User: What surface of the target does this nanobody cover?

Advisor: It covers strands and neighbouring loops along one side of a fibronectin type-III domain from mouse Ephrin type-B receptor 2. The structures and binding changes discussed here all come from computation, with nothing measured.

User: These are the sequences, each numbered sequentially, without an antibody numbering scheme.

Target: APSAVSIMHQVSRTVDSITLSWSQPDQPNGVILDYELQYYEKELSEYNATAIKSPTNTVTVQGLKAGAIYVFQVRARTVAGYGRYSGKMYFQTMTE

Starting binder: EVQLVESGGGLVQAGGSLRLSCVASGIDVETGNLAWYRQPPGNERDWVATIIADVEDEADSVKGRFTVSRDNAKNTLYLQMNSLEPEDTATYYCWDNYNRIWGQGTLVTVSS

In silico complex, binder last:
């Protein structure tokens, strides 16, 4: 299985969206097929996390509340399965 | 010319405490999106703690033992490490997520 993604950064943001990009795993241990990103609003429970699959190392997350902090984690997938999720990474949308 | 400079690492016995500092220049820690990571010997860099706006959070493995904080007047990010265990041995790095800048790291060694 692939190693954990270590770094995620904000490419851009708006009042209702955040565009993120992340590094590939240091040890992919196979061909990376896609990534799964989970996120939730910090004020809410992580049990309500939303998952998004991305075929590349970038995604735009839409439908977010303005000025809110969101918590993100990502994992890579190969034919051997998913790696571990990255550490929690926090990003905030713009305020109105 | 953003720079992050860590200090405060060293050798400490298990059960002990250390406070790491990360002095920033070229940014304000008050408005930053800042984090601590650590790299144990022979392993990958792992997330430890984050501070952004009014949010402070720590990884489950260190929660209750490590606390991230900042001093805006000194433009410095801190990591207070208590109840240290040998598994906490690593090089600790300060990370500026907005500018994608790493510090040079400070080594923490916890002996049993």
């Amino acid at each position: 299985a692939p190693s954990a993604v270590s770094i995620m950064h904000q490419v851009s943001r708006t009042v209702d969206s955040i565009t993120l990009s992340w590094s590939q795993p240091d040890q992919p241990n196979g061909v990376i097929l896609d990534y799964e990103l989970q996120y939730y609003e910090k004020e809410l429970s992580e049990y309500n996390a939303t998952a998004i699959k991305s075929p590349t190392n970038t995604v735009t997350v839409q439908g977010l509340k303005a000025g809110a902090i969101y918590v993100f984690q990502v994992r890579a997938r190969t034919v051997a399965g998913y790696g571990r999720y990255s550490g929690k990474m926090y990003f905030q949308t713009m305020t109105e | 010319e953003v720079q992050l400079v860590e200090s405060g690492g060293g050798l400490v016995q298990a059960g002990g405490s250390l406070r790491l500092s990360c002095v920033a220049s070229g940014i304000d820690v008050e408005t930053g999106n800042l984090a601590w990571y650590r790299q144990p010997p022979g392993n990958e860099r792992d997330w430890v703690a984050t501070i952004i706006a009014d949010v402070e959070d720590e990884a489950d493995s260190v929660k209750g033992r490590f606390t991230v904080s900042r001093d805006n007047a000194k433009n410095t990010l801190y990591l207070q490490m208590n109840s240290l265990e040998p598994e906490d041995t690593a090089t600790y790095y300060c990370w500026d997520n907005y500018n994608r800048i790493w510090g040079q790291g400070t080594l923490v060694t916890v002996s049993s």

The binder's Thr50, in CDR2, rests against target Tyr90. Would Thr50→Arg disrupt binding?

Advisor: Yes, binding is predicted to suffer, and the variant has no reliable placement. A long, charged side chain may not fit there. The starting design remains the template, the best so far, on which the next variant is built.

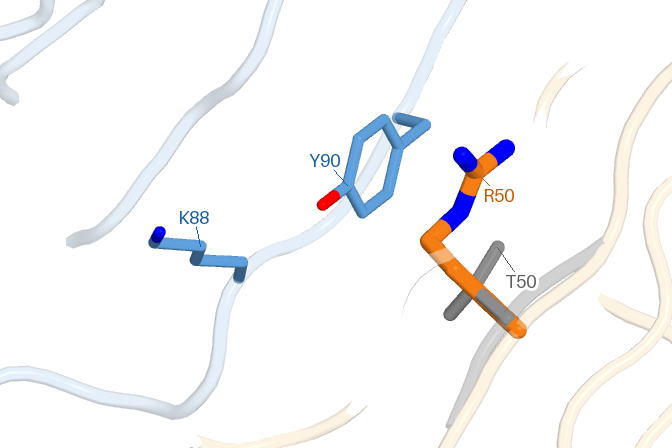
Thr50→Arg overlaid on the earlier pose near Lys88 and Tyr90, with the old side chain gray, the new one orange and target residues blue. Only one of the repeated predictions is pictured each time, with dashes for its possible hydrogen bonds; the text goes by what most predictions agree on, which may be fewer bonds.

User: In CDR1, Asn33 hydrogen-bonds to the target's Tyr90 backbone, while Arg100 in CDR3 lies against target His9. Does Asn33→Tyr with Arg100→Gly favour binding or disfavour it?

Advisor: The pair is predicted to disfavour it and is dropped. The binder's position becomes uncertain, and either substitution could be responsible.

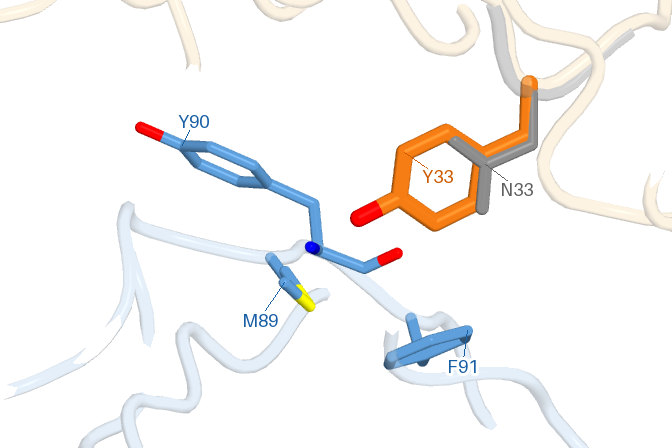
Asn33→Tyr overlaid on the earlier pose, with target Met89, Tyr90 and Phe91.

User: Does Asn33→Ile with Asn97→Leu disrupt association? Besides Asn33's hydrogen bond, this involves Asn97 of CDR3, which touches target Phe91.

Advisor: Yes, modelled association is disrupted, again without a dependable pose, so the template stays. Isoleucine's side chain cannot hydrogen-bond, a plausible cost, though Leu97 may also contribute.

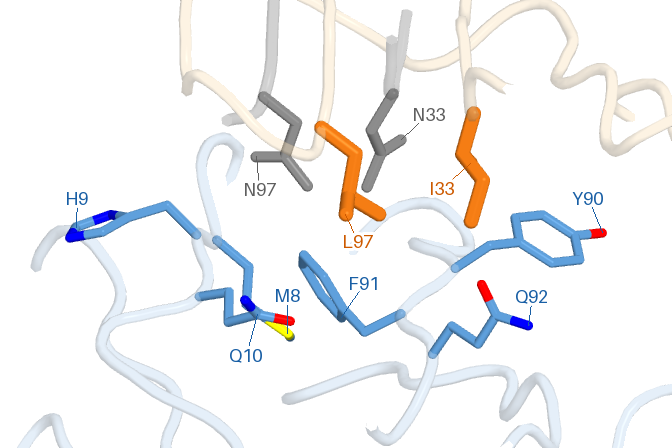
Asn97→Leu and Asn33→Ile, with target residues including His9, Tyr90 and Phe91.

User: Categorise Ile51→Val with Asn97→Thr. Ile51, in CDR2, has no lasting target contact, and Asn97 meets target Phe91.

Advisor: Affinity-enhancing, by prediction, and both mutations enter the template. Val51 stays off the target, while Thr97 keeps the Phe91 contact. Threonine's methyl group may suit the ring, but the two effects cannot be separated.

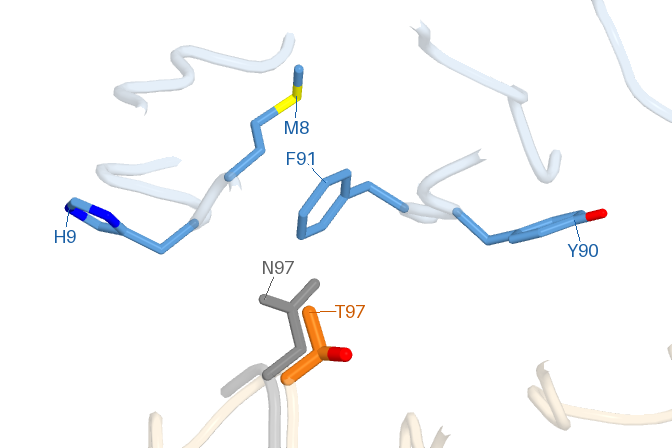
Asn97→Thr, with target Met8, His9, Tyr90 and Phe91.

User: Tyr98 in CDR3 only grazes target Gln10 and Gln92. Would Tyr98→Asp disrupt binding?

Advisor: Yes, predicted binding weakens, so Tyr98 stays. Asp98 makes no steady contact, though losing so light a touch hardly explains the result.

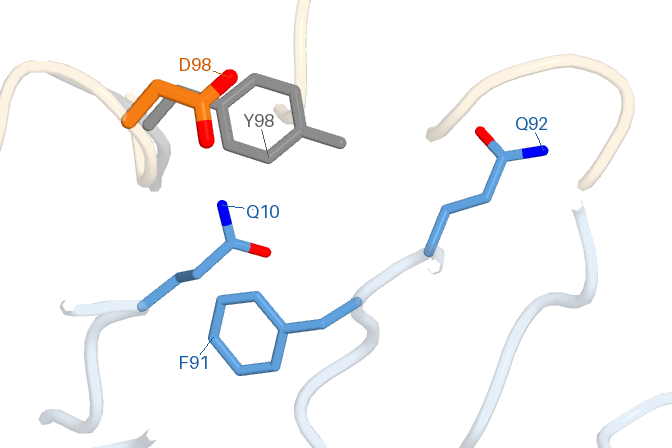
Tyr98→Asp, with target Gln10, Phe91 and Gln92.

User: Ile52 in CDR2 sits against target Ile69, Tyr90 and Phe91. Does Ile52→Phe favour binding or disfavour it?

Advisor: It favours it in the predictions and is carried forward. Phe52 keeps those neighbours and reaches Gln92, probably because a broad ring covers this largely hydrophobic patch better. Elsewhere, binder Tyr37 gains a hydrogen bond to the target's Ser6 backbone, and binder Glu44 and Asp54 form salt bridges with Arg84 and Lys42, respectively.

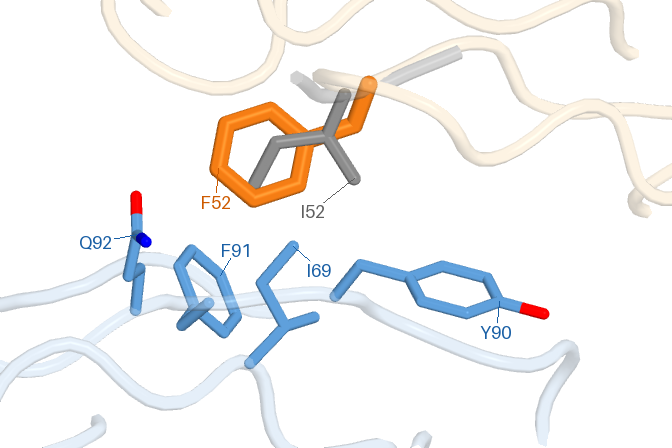
Ile52→Phe, with target Ile69, Tyr90, Phe91 and Gln92.

User: Does Thr50→Gly, at the contact with target Tyr90, disrupt association?

Advisor: Yes, computed association is weaker, and Thr50 is retained. Gly50 no longer meets Tyr90, binder Asp57 stops packing against it, and the Asp54 salt bridge disappears. Binder Lys63 also approaches the like-charged target Lys88. Removing the side chain probably leaves a gap beside the tyrosine.

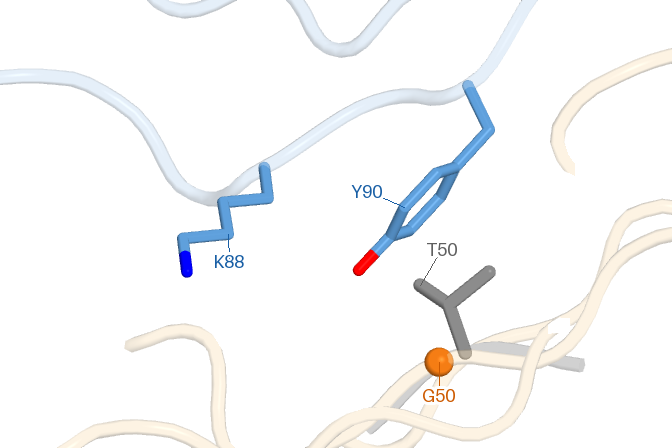
Thr50→Gly, with target Lys88 and Tyr90.

User: Categorise Thr97→Tyr, where the threonine leans on target Phe91.

Advisor: Affinity-reducing, as modelled, so it is set aside. Tyr97 touches Met89 as well as Phe91, but extra contact need not mean a better fit. The ring may be too bulky here.

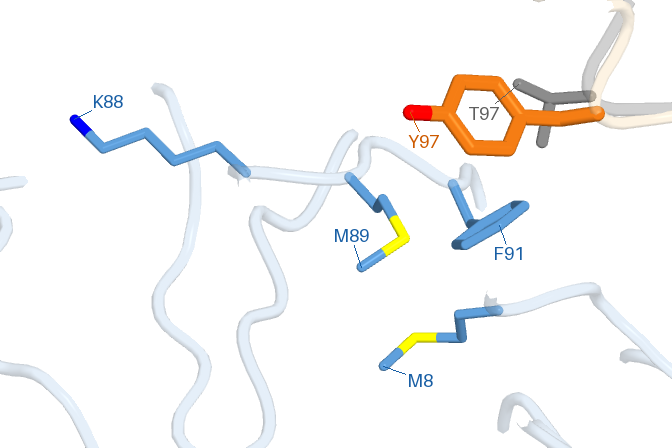
Thr97→Tyr, with target Met8, Lys88, Met89 and Phe91.

User: Would Arg100→Ser disrupt binding, given that the arginine lies against target His9?

Advisor: Yes, predicted binding falls sharply, and Arg100 stays. Ser100 scarcely reaches His9, suggesting that arginine's length, and perhaps its flat guanidinium group, is needed to cover the histidine.

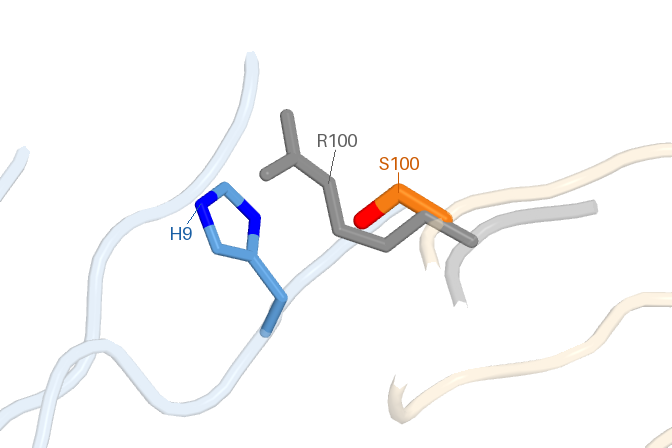
Arg100→Ser, with target His9.

User: In the current template, Thr97 and Tyr98 both contact target Phe91. Does Thr97→Leu with Tyr98→Leu favour binding or disfavour it?

Advisor: It strongly disfavours predicted binding, and neither is kept. Both leucines touch Phe91, with Leu97 adding Met89 and Leu98 adding Gln10. Crowding at position 97 would fit the tyrosine result, but this pair cannot establish that.

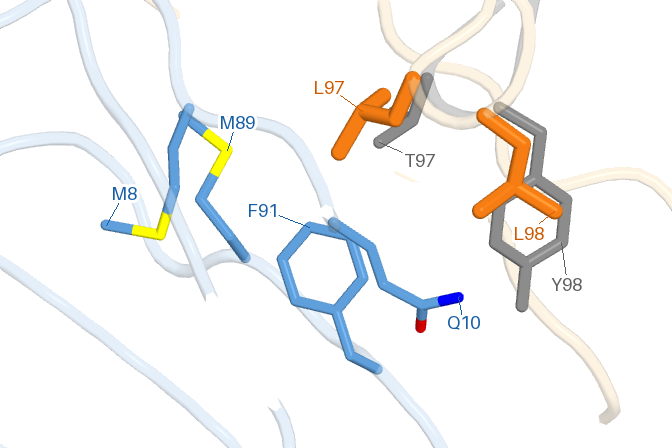
Thr97→Leu and Tyr98→Leu, with target Met8, Gln10, Met89 and Phe91.

User: With Phe52 in place and Tyr98 against target Phe91, does Tyr98→Asp disrupt association?

Advisor: No, this time association is predicted to improve, and Asp98 joins the template. It has no steady target contact, while binder Asp54 moves away from the like-charged target Glu43. That separation also occurs with the two leucines, so the contacts leave the gain unexplained. Phe52 is the only sequence difference from the earlier attempt, suggesting that the two positions are coupled.

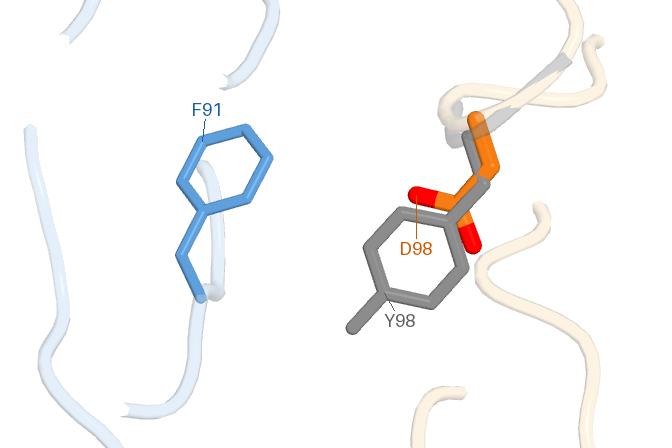
Tyr98→Asp, with target Phe91.

User: Categorise Thr50→Gly on this template, where Thr50 still meets target Tyr90.

Advisor: Markedly affinity-reducing, by prediction, so threonine remains. Once more, both position 50 and binder Asp57 lose their packing against Tyr90, supporting the idea that threonine helps seat that ring.

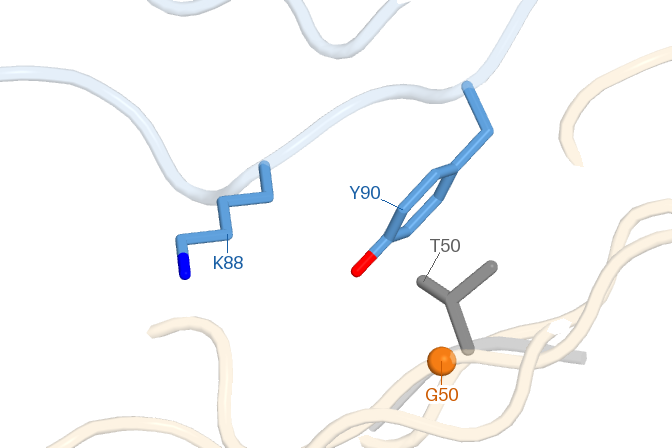
Thr50→Gly, with target Lys88 and Tyr90.

User: Trp95, at the start of CDR3, contacts target Ile7. Would Trp95→Gln disrupt binding?

Advisor: No, it enhances predicted binding and is adopted. Gln95 hydrogen-bonds to the target's Ser6 backbone. Binder Tyr37 and Trp102 now pack against Ser6, and Arg100 against Ile7, although Glu44 loses its hydrogen bond to target Ser3. A slimmer, polar side chain probably satisfies the exposed backbone while letting its neighbours settle closer.

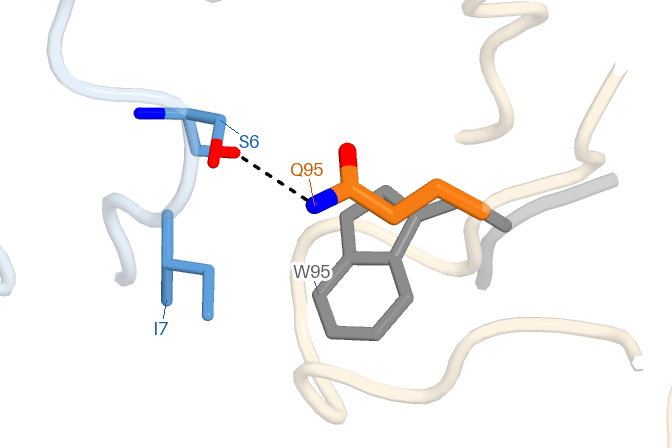
Trp95→Gln, with target Ser6 and Ile7.

User: Asp98 now just brushes target His9 and Phe91. Does Asp98→Tyr favour binding or disfavour it?

Advisor: It is predicted to disfavour it greatly, so Asp98 stays. Tyr98 regains the packing against Phe91, yet that contact apparently does not pay alongside Phe52. The contacts do not show why.

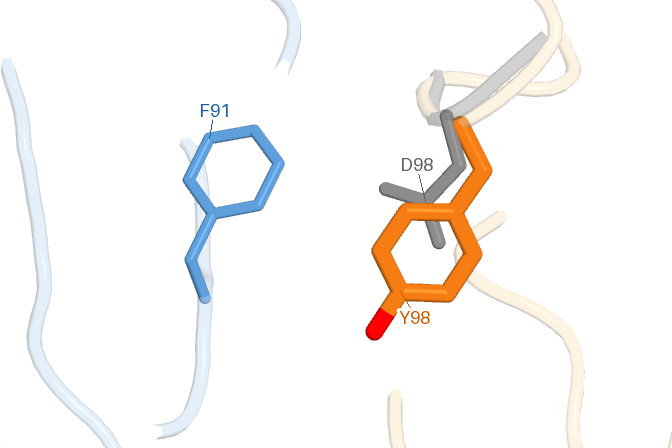
Asp98→Tyr, with target Phe91.

User: Phe52 spans target Ile69, Tyr90, Phe91 and Gln92. Does Phe52→Ile disrupt association?

Advisor: Yes, modelled association weakens greatly, and Phe52 is kept. Ile52 falls short of Gln92. Binder Tyr37 loses its packing on Ser6, while Glu44 leaves Ser3 and Ala4 and nears the negatively charged target Asp26. A new hydrogen bond from Arg100 to His9 does not compensate. The ring seems to help position the whole binder.

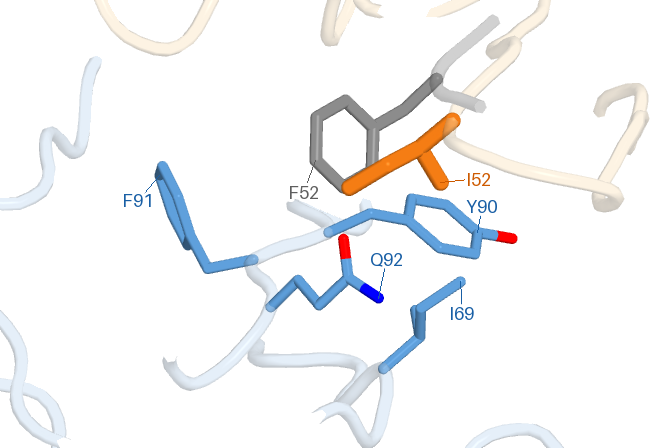
Phe52→Ile, with target Ile69, Tyr90, Phe91 and Gln92.

User: Categorise Thr50→Trp with Gln95→Ser. Thr50 touches target Tyr90, and Gln95 bonds to the Ser6 backbone.

Advisor: Strongly affinity-reducing in the predictions, with no trustworthy pose, so the template stands. Tryptophan may crowd Tyr90, and serine may be too short to reach the backbone, but neither is tested alone.

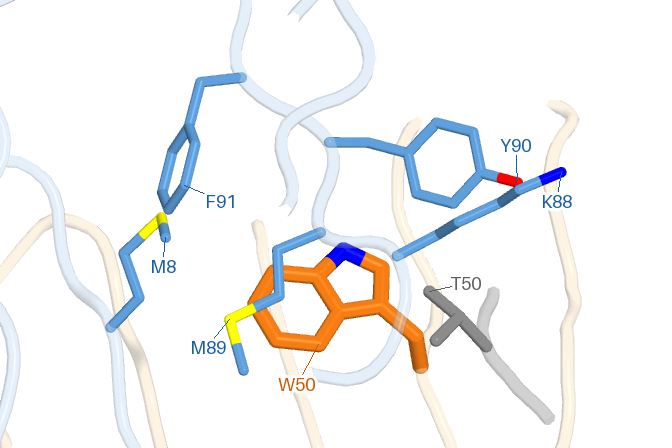
Thr50→Trp, with target Met8, Lys88, Met89, Tyr90 and Phe91.

User: Which design comes out best overall?

Advisor: The one carrying Ile51→Val, Ile52→Phe, Trp95→Gln, Asn97→Thr and Tyr98→Asp. Its predicted binding is far better than the starting design's, and its interface is modelled with confidence.

Final binder: EVQLVESGGGLVQAGGSLRLSCVASGIDVETGNLAWYRQPPGNERDWVATVFADVEDEADSVKGRFTVSRDNAKNTLYLQMNSLEPEDTATYYCQDTDNRIWGQGTLVTVSS

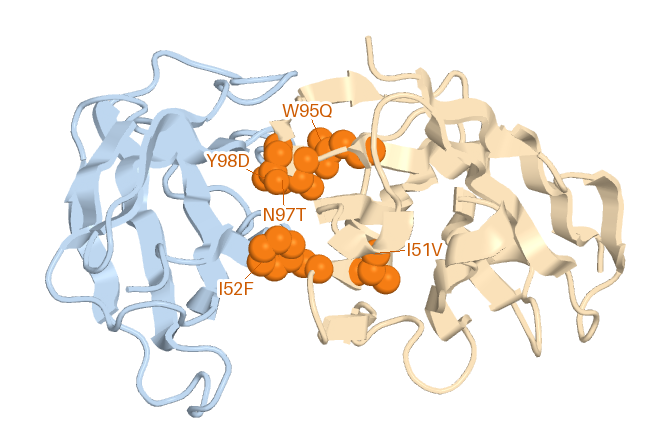
The whole final complex, with the target pale blue, the binder pale orange and side chains that differ from the start as orange spheres.

User: What does this target want from a binder?

Advisor: The predictions favour close-fitting cover of the target's Tyr90 and Phe91. That means an aromatic ring at binder position 52 and compact threonines at 50 and 97. Asn33 and Asp57 supply hydrogen bonds to Tyr90, though neither is changed alone.

Along the target's Ser6 to His9, they favour glutamine at binder position 95 to bond with the backbone and a long arginine at 100 to reach His9. Around these, the binder's Trp47 and Trp102 add packing, while its Glu44 and Asp46 pair with target Arg84 and its Asp57 with Lys88. Aspartate is preferred to tyrosine at 98, but only with Phe52 present.

The predictions argue against removing or greatly enlarging the side chain at 50, adding bulk at 97, shortening Arg100, or assuming that more hydrophobic contact always helps.